# Fitting a minibinder to a RuvC-like resolvase

This site on a RuvC-like resolvase from Bclasvirinae poses a mixed chemical problem. It offers a strand edge with backbone groups free to hydrogen-bond, beside a nonpolar patch bordered by polar and charged side chains. A binder must cover the patch without stranding polar groups away from water. The structures and binding effects described here, however plausible, are computed predictions and not measurements.

Target sequence: MPLVLGIDTSLTATGLCQVAFQGLDNSGAPVGLVMRTATVSAPPPAKNGDRSKRAMARRVNRLLEQIGEALDDHRPDLIAMEALAYAAKGEGVWVLPWIWGRVIELCEERDIPLIVVGTSQLKKYVVGKGAGPGTDKDSVMLAVAKRWPQAEVSNNNEADATAVASIGCRYLGYPIEQLPKDHLTIMAKIDS

Starting minibinder, 63 residues: VKMTATSNEKYRKDLIEFLKEFNKKFGDKFKFKVKKNYVVVTISDELVDLFYELFYEFFEKLR

A model of the two together, with the target as the first chain:
Amino acid sequence: MPLVLGIDTSLTATGLCQVAFQGLDNSGAPVGLVMRTATVSAPPPAKNGDRSKRAMARRVNRLLEQIGEALDDHRPDLIAMEALAYAAKGEGVWVLPWIWGRVIELCEERDIPLIVVGTSQLKKYVVGKGAGPGTDKDSVMLAVAKRWPQAEVSNNNEADATAVASIGCRYLGYPIEQLPKDHLTIMAKIDS
Amino acid sequence: VKMTATSNEKYRKDLIEFLKEFNKKFGDKFKFKVKKNYVVVTISDELVDLFYELFYEFFEKLR
Repeated sequence: MPLVLGIDTSLTATGLCQVAFQGLDNSGAPVGLVMRTATVSAPPPAKNGDRSKRAMARRVNRLLEQIGEALDDHRPDLIAMEALAYAAKGEGVWVLPWIWGRVIELCEERDIPLIVVGTSQLKKYVVGKGAGPGTDKDSVMLAVAKRWPQAEVSNNNEADATAVASIGCRYLGYPIEQLPKDHLTIMAKIDS
Repeated sequence: VKMTATSNEKYRKDLIEFLKEFNKKFGDKFKFKVKKNYVVVTISDELVDLFYELFYEFFEKLR
């Protein structure tokens, strides 16, 4: 059964969405679809705990071990990821880009195909536009929850993981939902 | 393991029949709960790969 894994990387709340699917019938309706969403994390240090760079590295390694085990348990035919946003600032700003790169390394080590979807492209896919009013995190999560109620998303990261998993299914030629044409223009711009 | 299974209204009866047959065969290792637009499945981890295979084969024959 074709299997896609959507990943939205986060140190405290990495979103995962696994989709096992057959796609749409001739009427544009889903034939058969199985979904699992999850949040994985590496717990923060205790108050007054070790906050060194090496402790952060061990924390990131524990997160990547969980992701690696998920890949080994049910190897996807494709991984879909959201691109990094350039607006990230502050303490630990180096950590999320590093996690994101480590997940790409996991894919390469396992010879698993990967696609990367831009943040504006993900918004356009879900809500029909990449910027402006109605493209904030809560609006996108609400749209995901309405479109894929079976994903039972618990947070914004699971919502984003669900959206990129849907893009991944469509990228493989097996769309799991019908979308308006203006949502689909992002499919020509996918970075693989 | 908790996951969801979905089909459109055209295949809804077929989906439920498949889930009933799977439940009959595997007893307490498999449960499902029907919701309005999807079915919640609770399944023992060792059965997940078999469930995917049989689910795919079942729906492939229907379309």

The binder's first strand pairs with target Leu33 and Met35, and its second helix lies across target Ala20, Val31 and Val34. Each trial mutates the parent sequence, meaning the best binder so far.

## Trial 1: Tyr56Met

Tyr56Met would impair recognition of the target. True?

Result: Not true; predicted recognition stays steady. In the second helix, methionine touches target Met1 and Gln22 as tyrosine does, and the backbone hydrogen bond to Gln22 survives. The aromatic ring appears dispensable in this setting. The parent sequence keeps Tyr56.

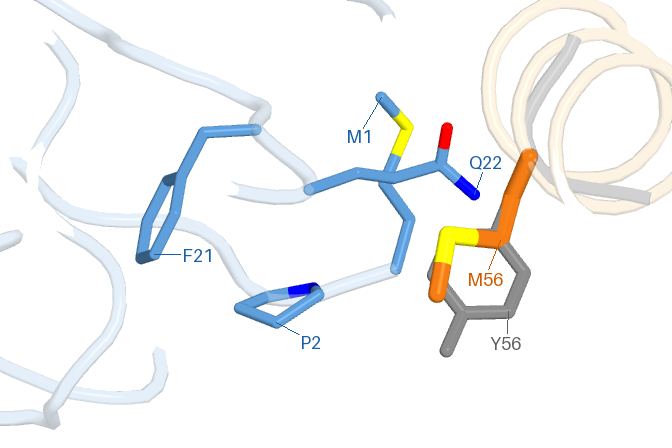
Tyr56Met, with the old side chain gray, the new one orange, and target Met1, Pro2, Phe21 and Gln22 blue. In every panel, a dashed line is a polar contact in that particular model; only those that persist from model to model count as bonds in the text.

## Trial 2: Lys2Glu, Thr6Glu, Tyr52Lys, Arg63Tyr

Do these mutations hurt binding?

Result: Yes, predicted binding suffers greatly, and the parent sequence stands. Beforehand, binder Lys2 grazes target Glu152, Thr6 pairs with target Leu33, and Arg63 touches target Val31. Binder Tyr52 covers target Ala20 and Val34 and hydrogen-bonds to Gln18. Putting lysine on that nonpolar patch may be costly, but the variant cannot be placed reliably, so the cause is uncertain.

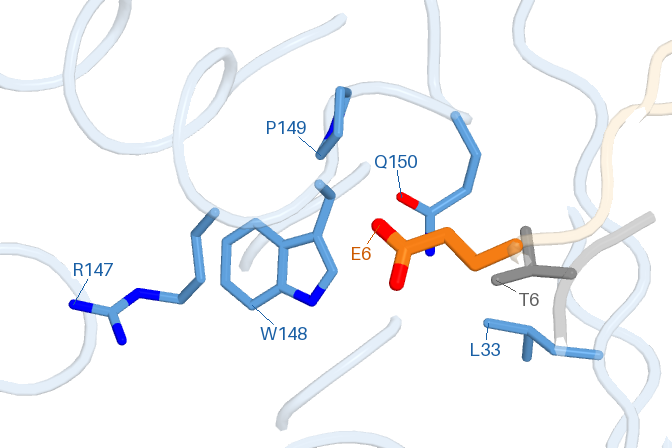
Thr6Glu overlaid on the parent's pose, near target Leu33, Pro149 and Gln150.

## Trial 3: Ala5Ile, Tyr38Leu, Arg63Tyr

Is this variant affinity-enhancing, affinity-reducing or neutral?

Result: Strongly affinity-reducing in the prediction, so it is dropped. Binder Ala5 only brushes target Leu33, whereas Tyr38, in a binder loop, rests on target Pro149 and Gln150 and hydrogen-bonds to Glu152. Leucine cannot make that bond. No dependable model of the complex emerges, and Ala5Ile or Arg63Tyr could also be responsible.

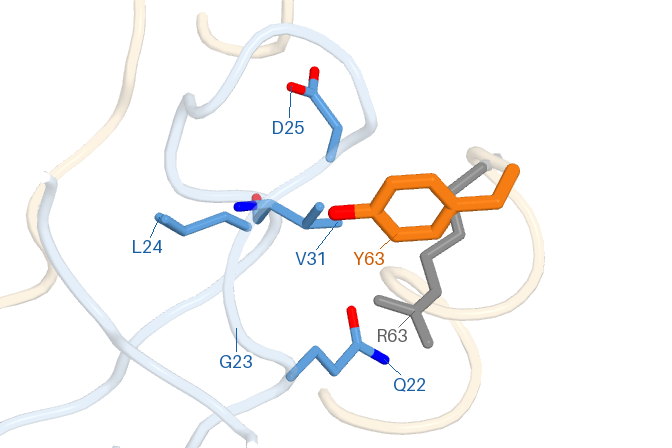
Arg63Tyr overlaid on the parent's pose, near target Gln22, Asp25 and Val31.

## Trial 4: Val48Asn, Tyr52Phe, Arg63Lys

Would you expect these mutations to loosen the binder's hold?

Result: Yes, the modelled hold loosens. Binder Asn48 gains a hydrogen bond to target His74, but Phe52, lacking a hydroxyl, loses the one to target Gln18 while still covering Ala20 and Val34. Binder Lys63 gives up arginine's contact with target Val31, and Met3 leaves target Arg36. The losses seem to outweigh the gain, and nothing is carried forward.

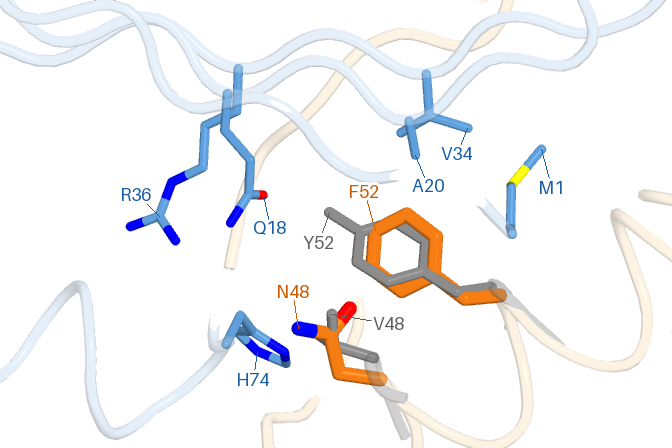
Tyr52Phe and Val48Asn with target Gln18, Ala20, Val34 and His74.

## Trial 5: Tyr38Gln, Phe55Asp, Tyr56Trp

Is the effect of these mutations on affinity positive, negative or null?

Result: Strongly negative, as computed, and the parent sequence stays. Binder Phe55 normally lies against target Gly32, Leu33 and Val34, where aspartate would probably bury an unpaired charge. The variant also removes the ring beside target Pro149 and enlarges the one beside target Gln22. Its bound position is uncertain, and these effects cannot be separated.

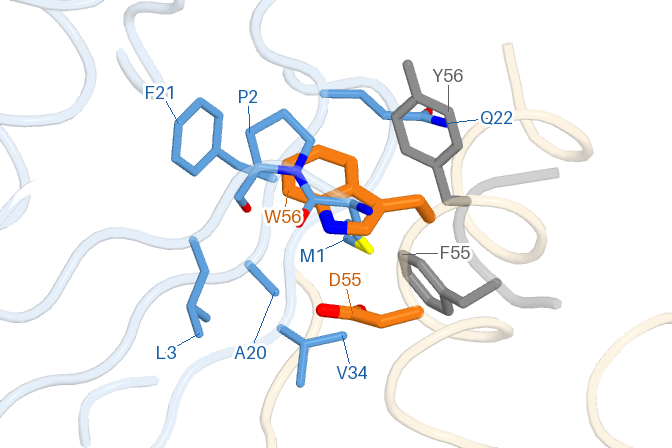
Tyr56Trp and Phe55Asp overlaid on the parent's pose, near target Met1, Gln22 and Val34.

## Trial 6: Lys2Glu, Thr4Phe, Asn8Leu

These mutations would impair recognition of the target. True?

Result: True; predicted recognition is severely impaired, and the variant is discarded. Binder Thr4 hydrogen-bonds to the backbone of target Gln150, which a phenylalanine side chain cannot do. Binder Glu2 might repel target Glu152, while Leu8 replaces a loop residue touching target Ala29. With no trustworthy pose, the new contacts remain unknown.

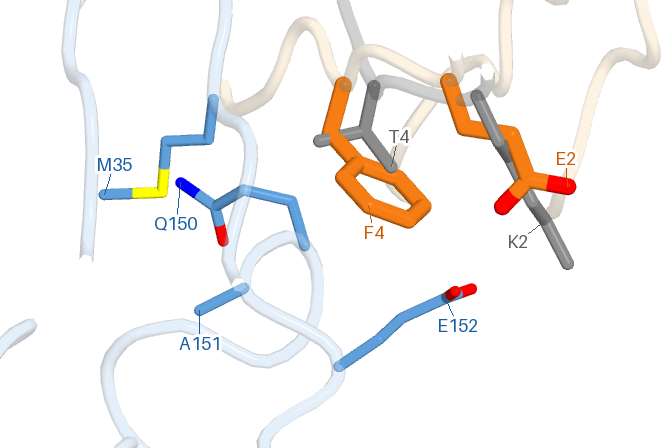
Thr4Phe and Lys2Glu overlaid on the parent's pose, near target Met35, Gln150 and Glu152.

## Trial 7: Val48Thr, Tyr52Met, Tyr56Leu, Phe59Trp

Do these mutations in the second helix hurt binding?

Result: Yes, they hurt predicted binding. Binder Trp59 retains contact with target Gln22, Val31 and Gly32, but Thr48 and Met52 no longer engage the target steadily, and Leu56 merely grazes it. Binder Asp49 also loses its hydrogen bond to target His74. New hydrogen bonds to the target backbone at Val31 and Pro149 apparently cannot offset the thinner helix packing. The parent sequence is retained.

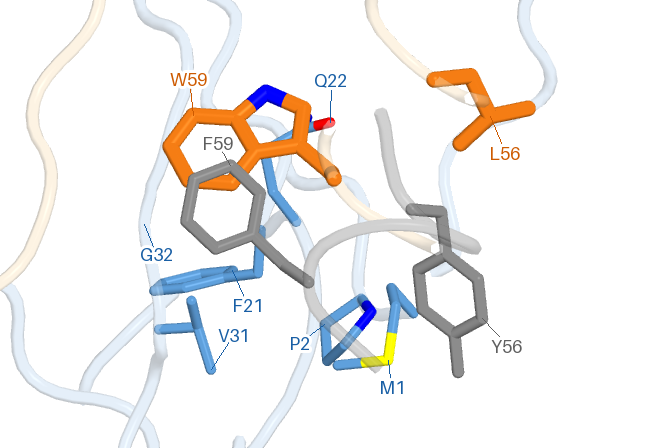
Phe59Trp and Tyr56Leu with target Met1, Gln22, Val31 and Gly32.

## Trial 8: Thr6Ser

Would you classify Thr6Ser as affinity-enhancing, affinity-reducing or neutral?

Result: Affinity-enhancing, by prediction. Serine preserves the first strand's backbone hydrogen bond with target Leu33 but loses threonine's packing against it, and binder Phe59 loses contact with target Gly32. These contacts do not explain the gain; perhaps a smaller side chain lets the strands settle together more easily. Ser6 enters the parent sequence.

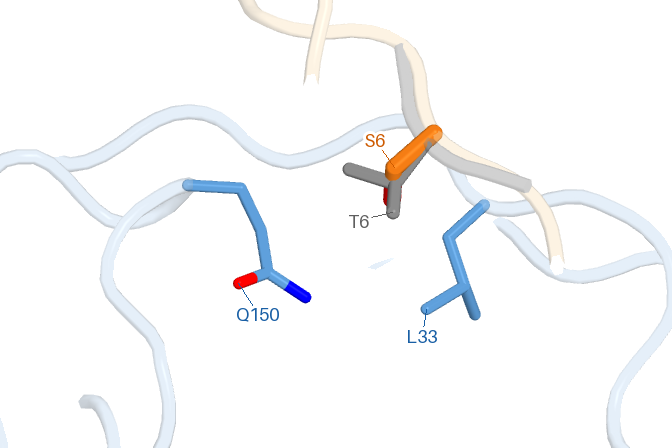
Thr6Ser with target Leu33 and Gln150.

## Trial 9: Thr4Phe

Would you expect Thr4Phe alone to loosen the binder's hold?

Result: Yes, the predicted hold loosens greatly. Phenylalanine keeps the strand pairing with target Met35 and still touches Gln150 and Glu152. However, threonine's side-chain hydrogen bonds to the target backbone at Met35 and Gln150 vanish, as does the salt bridge from binder Lys2 to target Glu152. The hydroxyl seems to be an anchor that bulk cannot replace, which may also help explain trial 6. Thr4 stays.

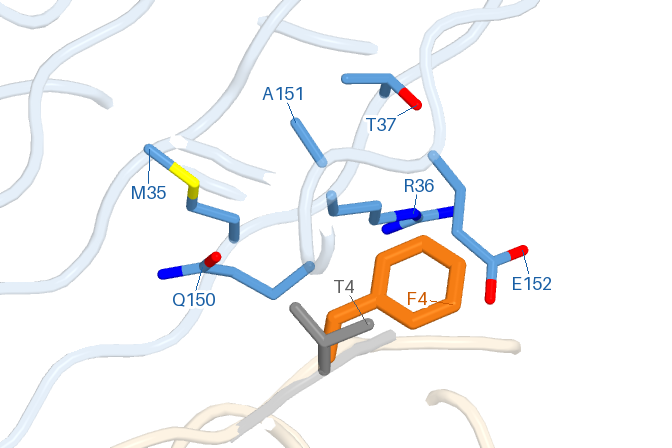
Thr4Phe with target Met35, Gln150 and Glu152.

## Trial 10: Ser7Gly, Val48Leu, Arg63Phe

Is their combined effect on affinity positive, negative or null?

Result: Negative in the prediction, so none is kept. Binder Gly7 remains peripheral, and Leu48 touches target His74 as valine does. Binder Phe63 rests on target Asp25 and Val31 but lacks the hydrogen bonds that arginine now makes to the target backbone at Gln22 and Leu24. Losing these, along with the bond from binder Asp49 to target His74, may account for the decline.

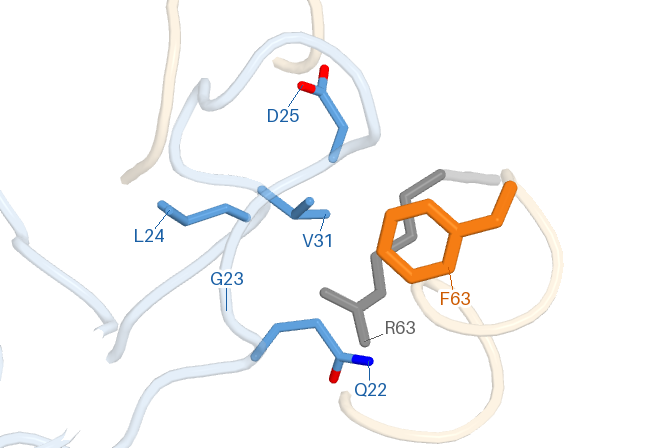
Arg63Phe with target Gln22, Leu24, Asp25 and Val31.

## Trial 11: Val1Met

Val1Met would impair recognition of the target. True?

Result: Not true; computed recognition is essentially unchanged. Either side chain leans on target Arg36, suggesting that this end of the strand tolerates some variation in size. A new contact between binder Asn8 and target Pro30 brings no evident benefit. The parent sequence keeps Val1.

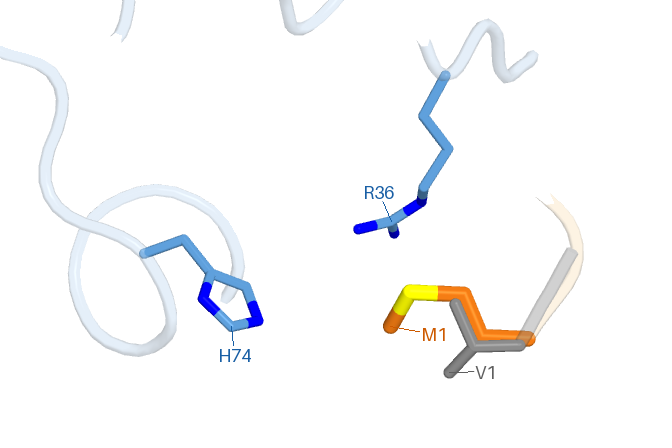
Val1Met with target Arg36 and His74.

## Trial 12: Val48Glu, Phe55Ile, Tyr56Ser

Do these mutations hurt binding?

Result: No, they are predicted to help, and all three join the parent sequence. Where valine simply touches target His74, binder Glu48 adds a hydrogen bond to it and a salt bridge to target Arg36. The smaller Ile55 and Ser56 cover less, retaining target Val34 and Met1 respectively, while binder Phe59 picks up target Met1 and Gly32. Charge pairing plausibly drives the gain, although this trial does not isolate it.

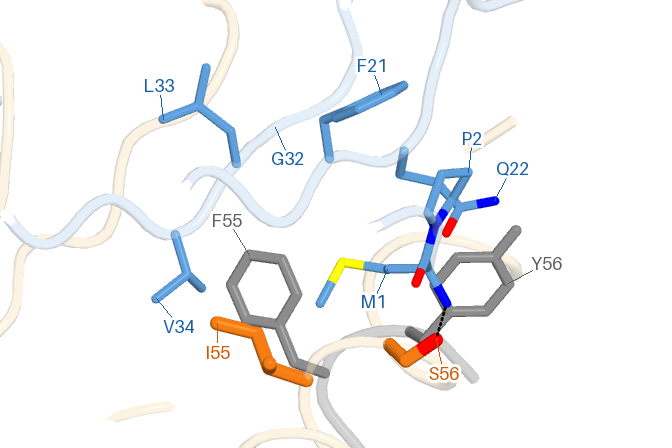
Phe55Ile and Tyr56Ser with target Met1, Gln22, Gly32 and Val34.

## Trial 13: Lys2Asn, Ala5Arg, Ser6Phe, Tyr52Trp

Is this variant affinity-enhancing, affinity-reducing or neutral?

Result: Sharply affinity-reducing, as modelled, and it is set aside. Asparagine cannot keep the salt bridge from binder Lys2 to target Glu152. Binder Arg5 and Phe6 add bulk near target Leu33, and Trp52 removes the hydroxyl that bonds to target Gln18. Crowding and lost polar contacts are both possible, but no reliable pose is available to distinguish them.

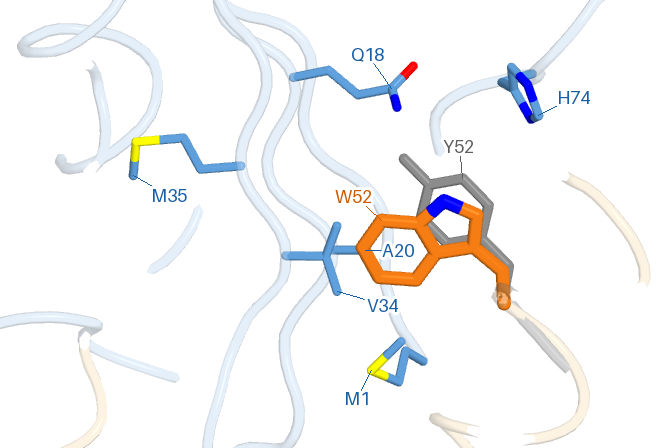
Tyr52Trp overlaid on the parent's pose, near target Gln18, Ala20, Val34 and His74.

## Trial 14: Asn8Gly, Ile55Phe, Ser56Phe, Phe59Met

Would you expect these mutations to loosen the binder's hold?

Result: No, the predicted hold tightens. Serine at binder position 56 reaches only target Met1, whereas phenylalanine also spreads over Ala20, Phe21, Gln22 and Gly32 through Val34. Binder Phe55 regains target Gly32, and Met59 covers less than the ring it replaces, keeping target Val31 and Gly32. With glycine at binder position 8, the backbone hydrogen bond shifts from target Val31 to Pro30. Fuller burial of the nonpolar patch is a likely reason, though the credit belongs to the set, which is carried forward.

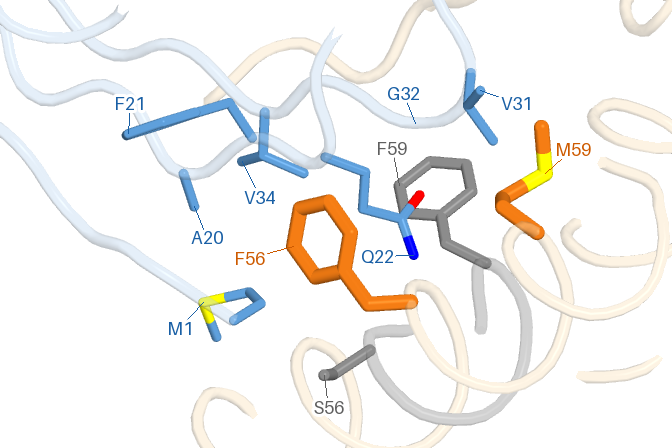
Ser56Phe and Phe59Met with target Met1, Ala20, Gln22, Val31 and Val34.

## Trial 15: Ser6Pro, Lys10Arg, Val40Ile, Phe51Tyr

Is the effect of these mutations on affinity positive, negative or null?

Result: Heavily negative by prediction, leaving the parent sequence unchanged. Proline lacks a backbone amide hydrogen and could disrupt the pairing of binder position 6 with target Leu33. Binder Lys10 has a salt bridge to target Asp25 and a hydrogen bond to Ser27 that arginine might disturb, while binder Val40 and Phe51 scarcely reach the target. Proline is the leading suspect, but the variant's placement is too uncertain to confirm this.

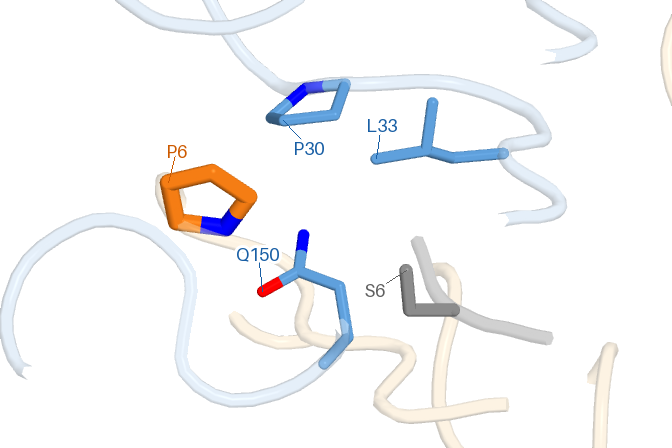
Ser6Pro overlaid on the parent's pose, near target Pro30, Leu33 and Gln150.

## What this target wants from a binder

The best design comes from trial 14 and is predicted to bind far better than the start. It carries Thr6Ser, Asn8Gly, Val48Glu, Tyr56Phe and Phe59Met.

Final sequence: VKMTASSGEKYRKDLIEFLKEFNKKFGDKFKFKVKKNYVVVTISDELEDLFYELFFEFMEKLR

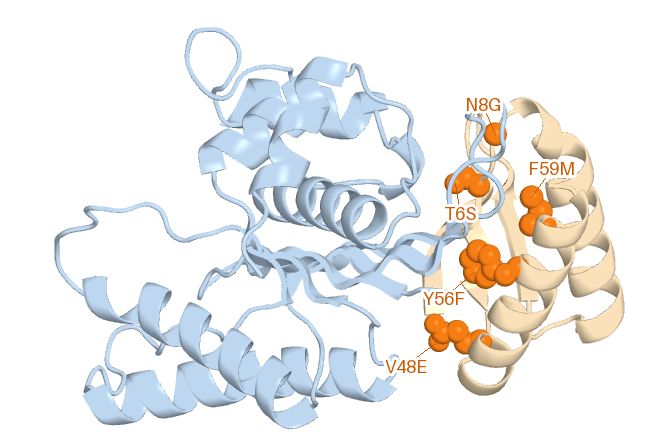
The final complex, with the target pale blue, the binder pale orange, and side chains that differ from the start as orange spheres.

The predictions favor a binder strand paired with target Leu33 and Met35, with threonine at position 4 to bond to the target backbone and a small serine at 6. Single mutations support both choices.

The other preferences rest on combined mutations. On the binder's second helix, the predictions favor Phe55, Phe56 and Met59 over the nonpolar patch, Tyr52 reaching target Gln18, and an acidic residue at 48 beside target Arg36 and His74. Around the edge, binder Lys10, Tyr38 and Arg63 supply polar contacts to target Asp25, Glu152 and Gln22 respectively.

The predictions argue against trading the hydroxyl at binder position 4 for bulk. More tentatively, they disfavor large residues or proline at 6, charges at 52 or 55, and giving up the hydrogen bonds of Tyr38, Tyr52 or Arg63.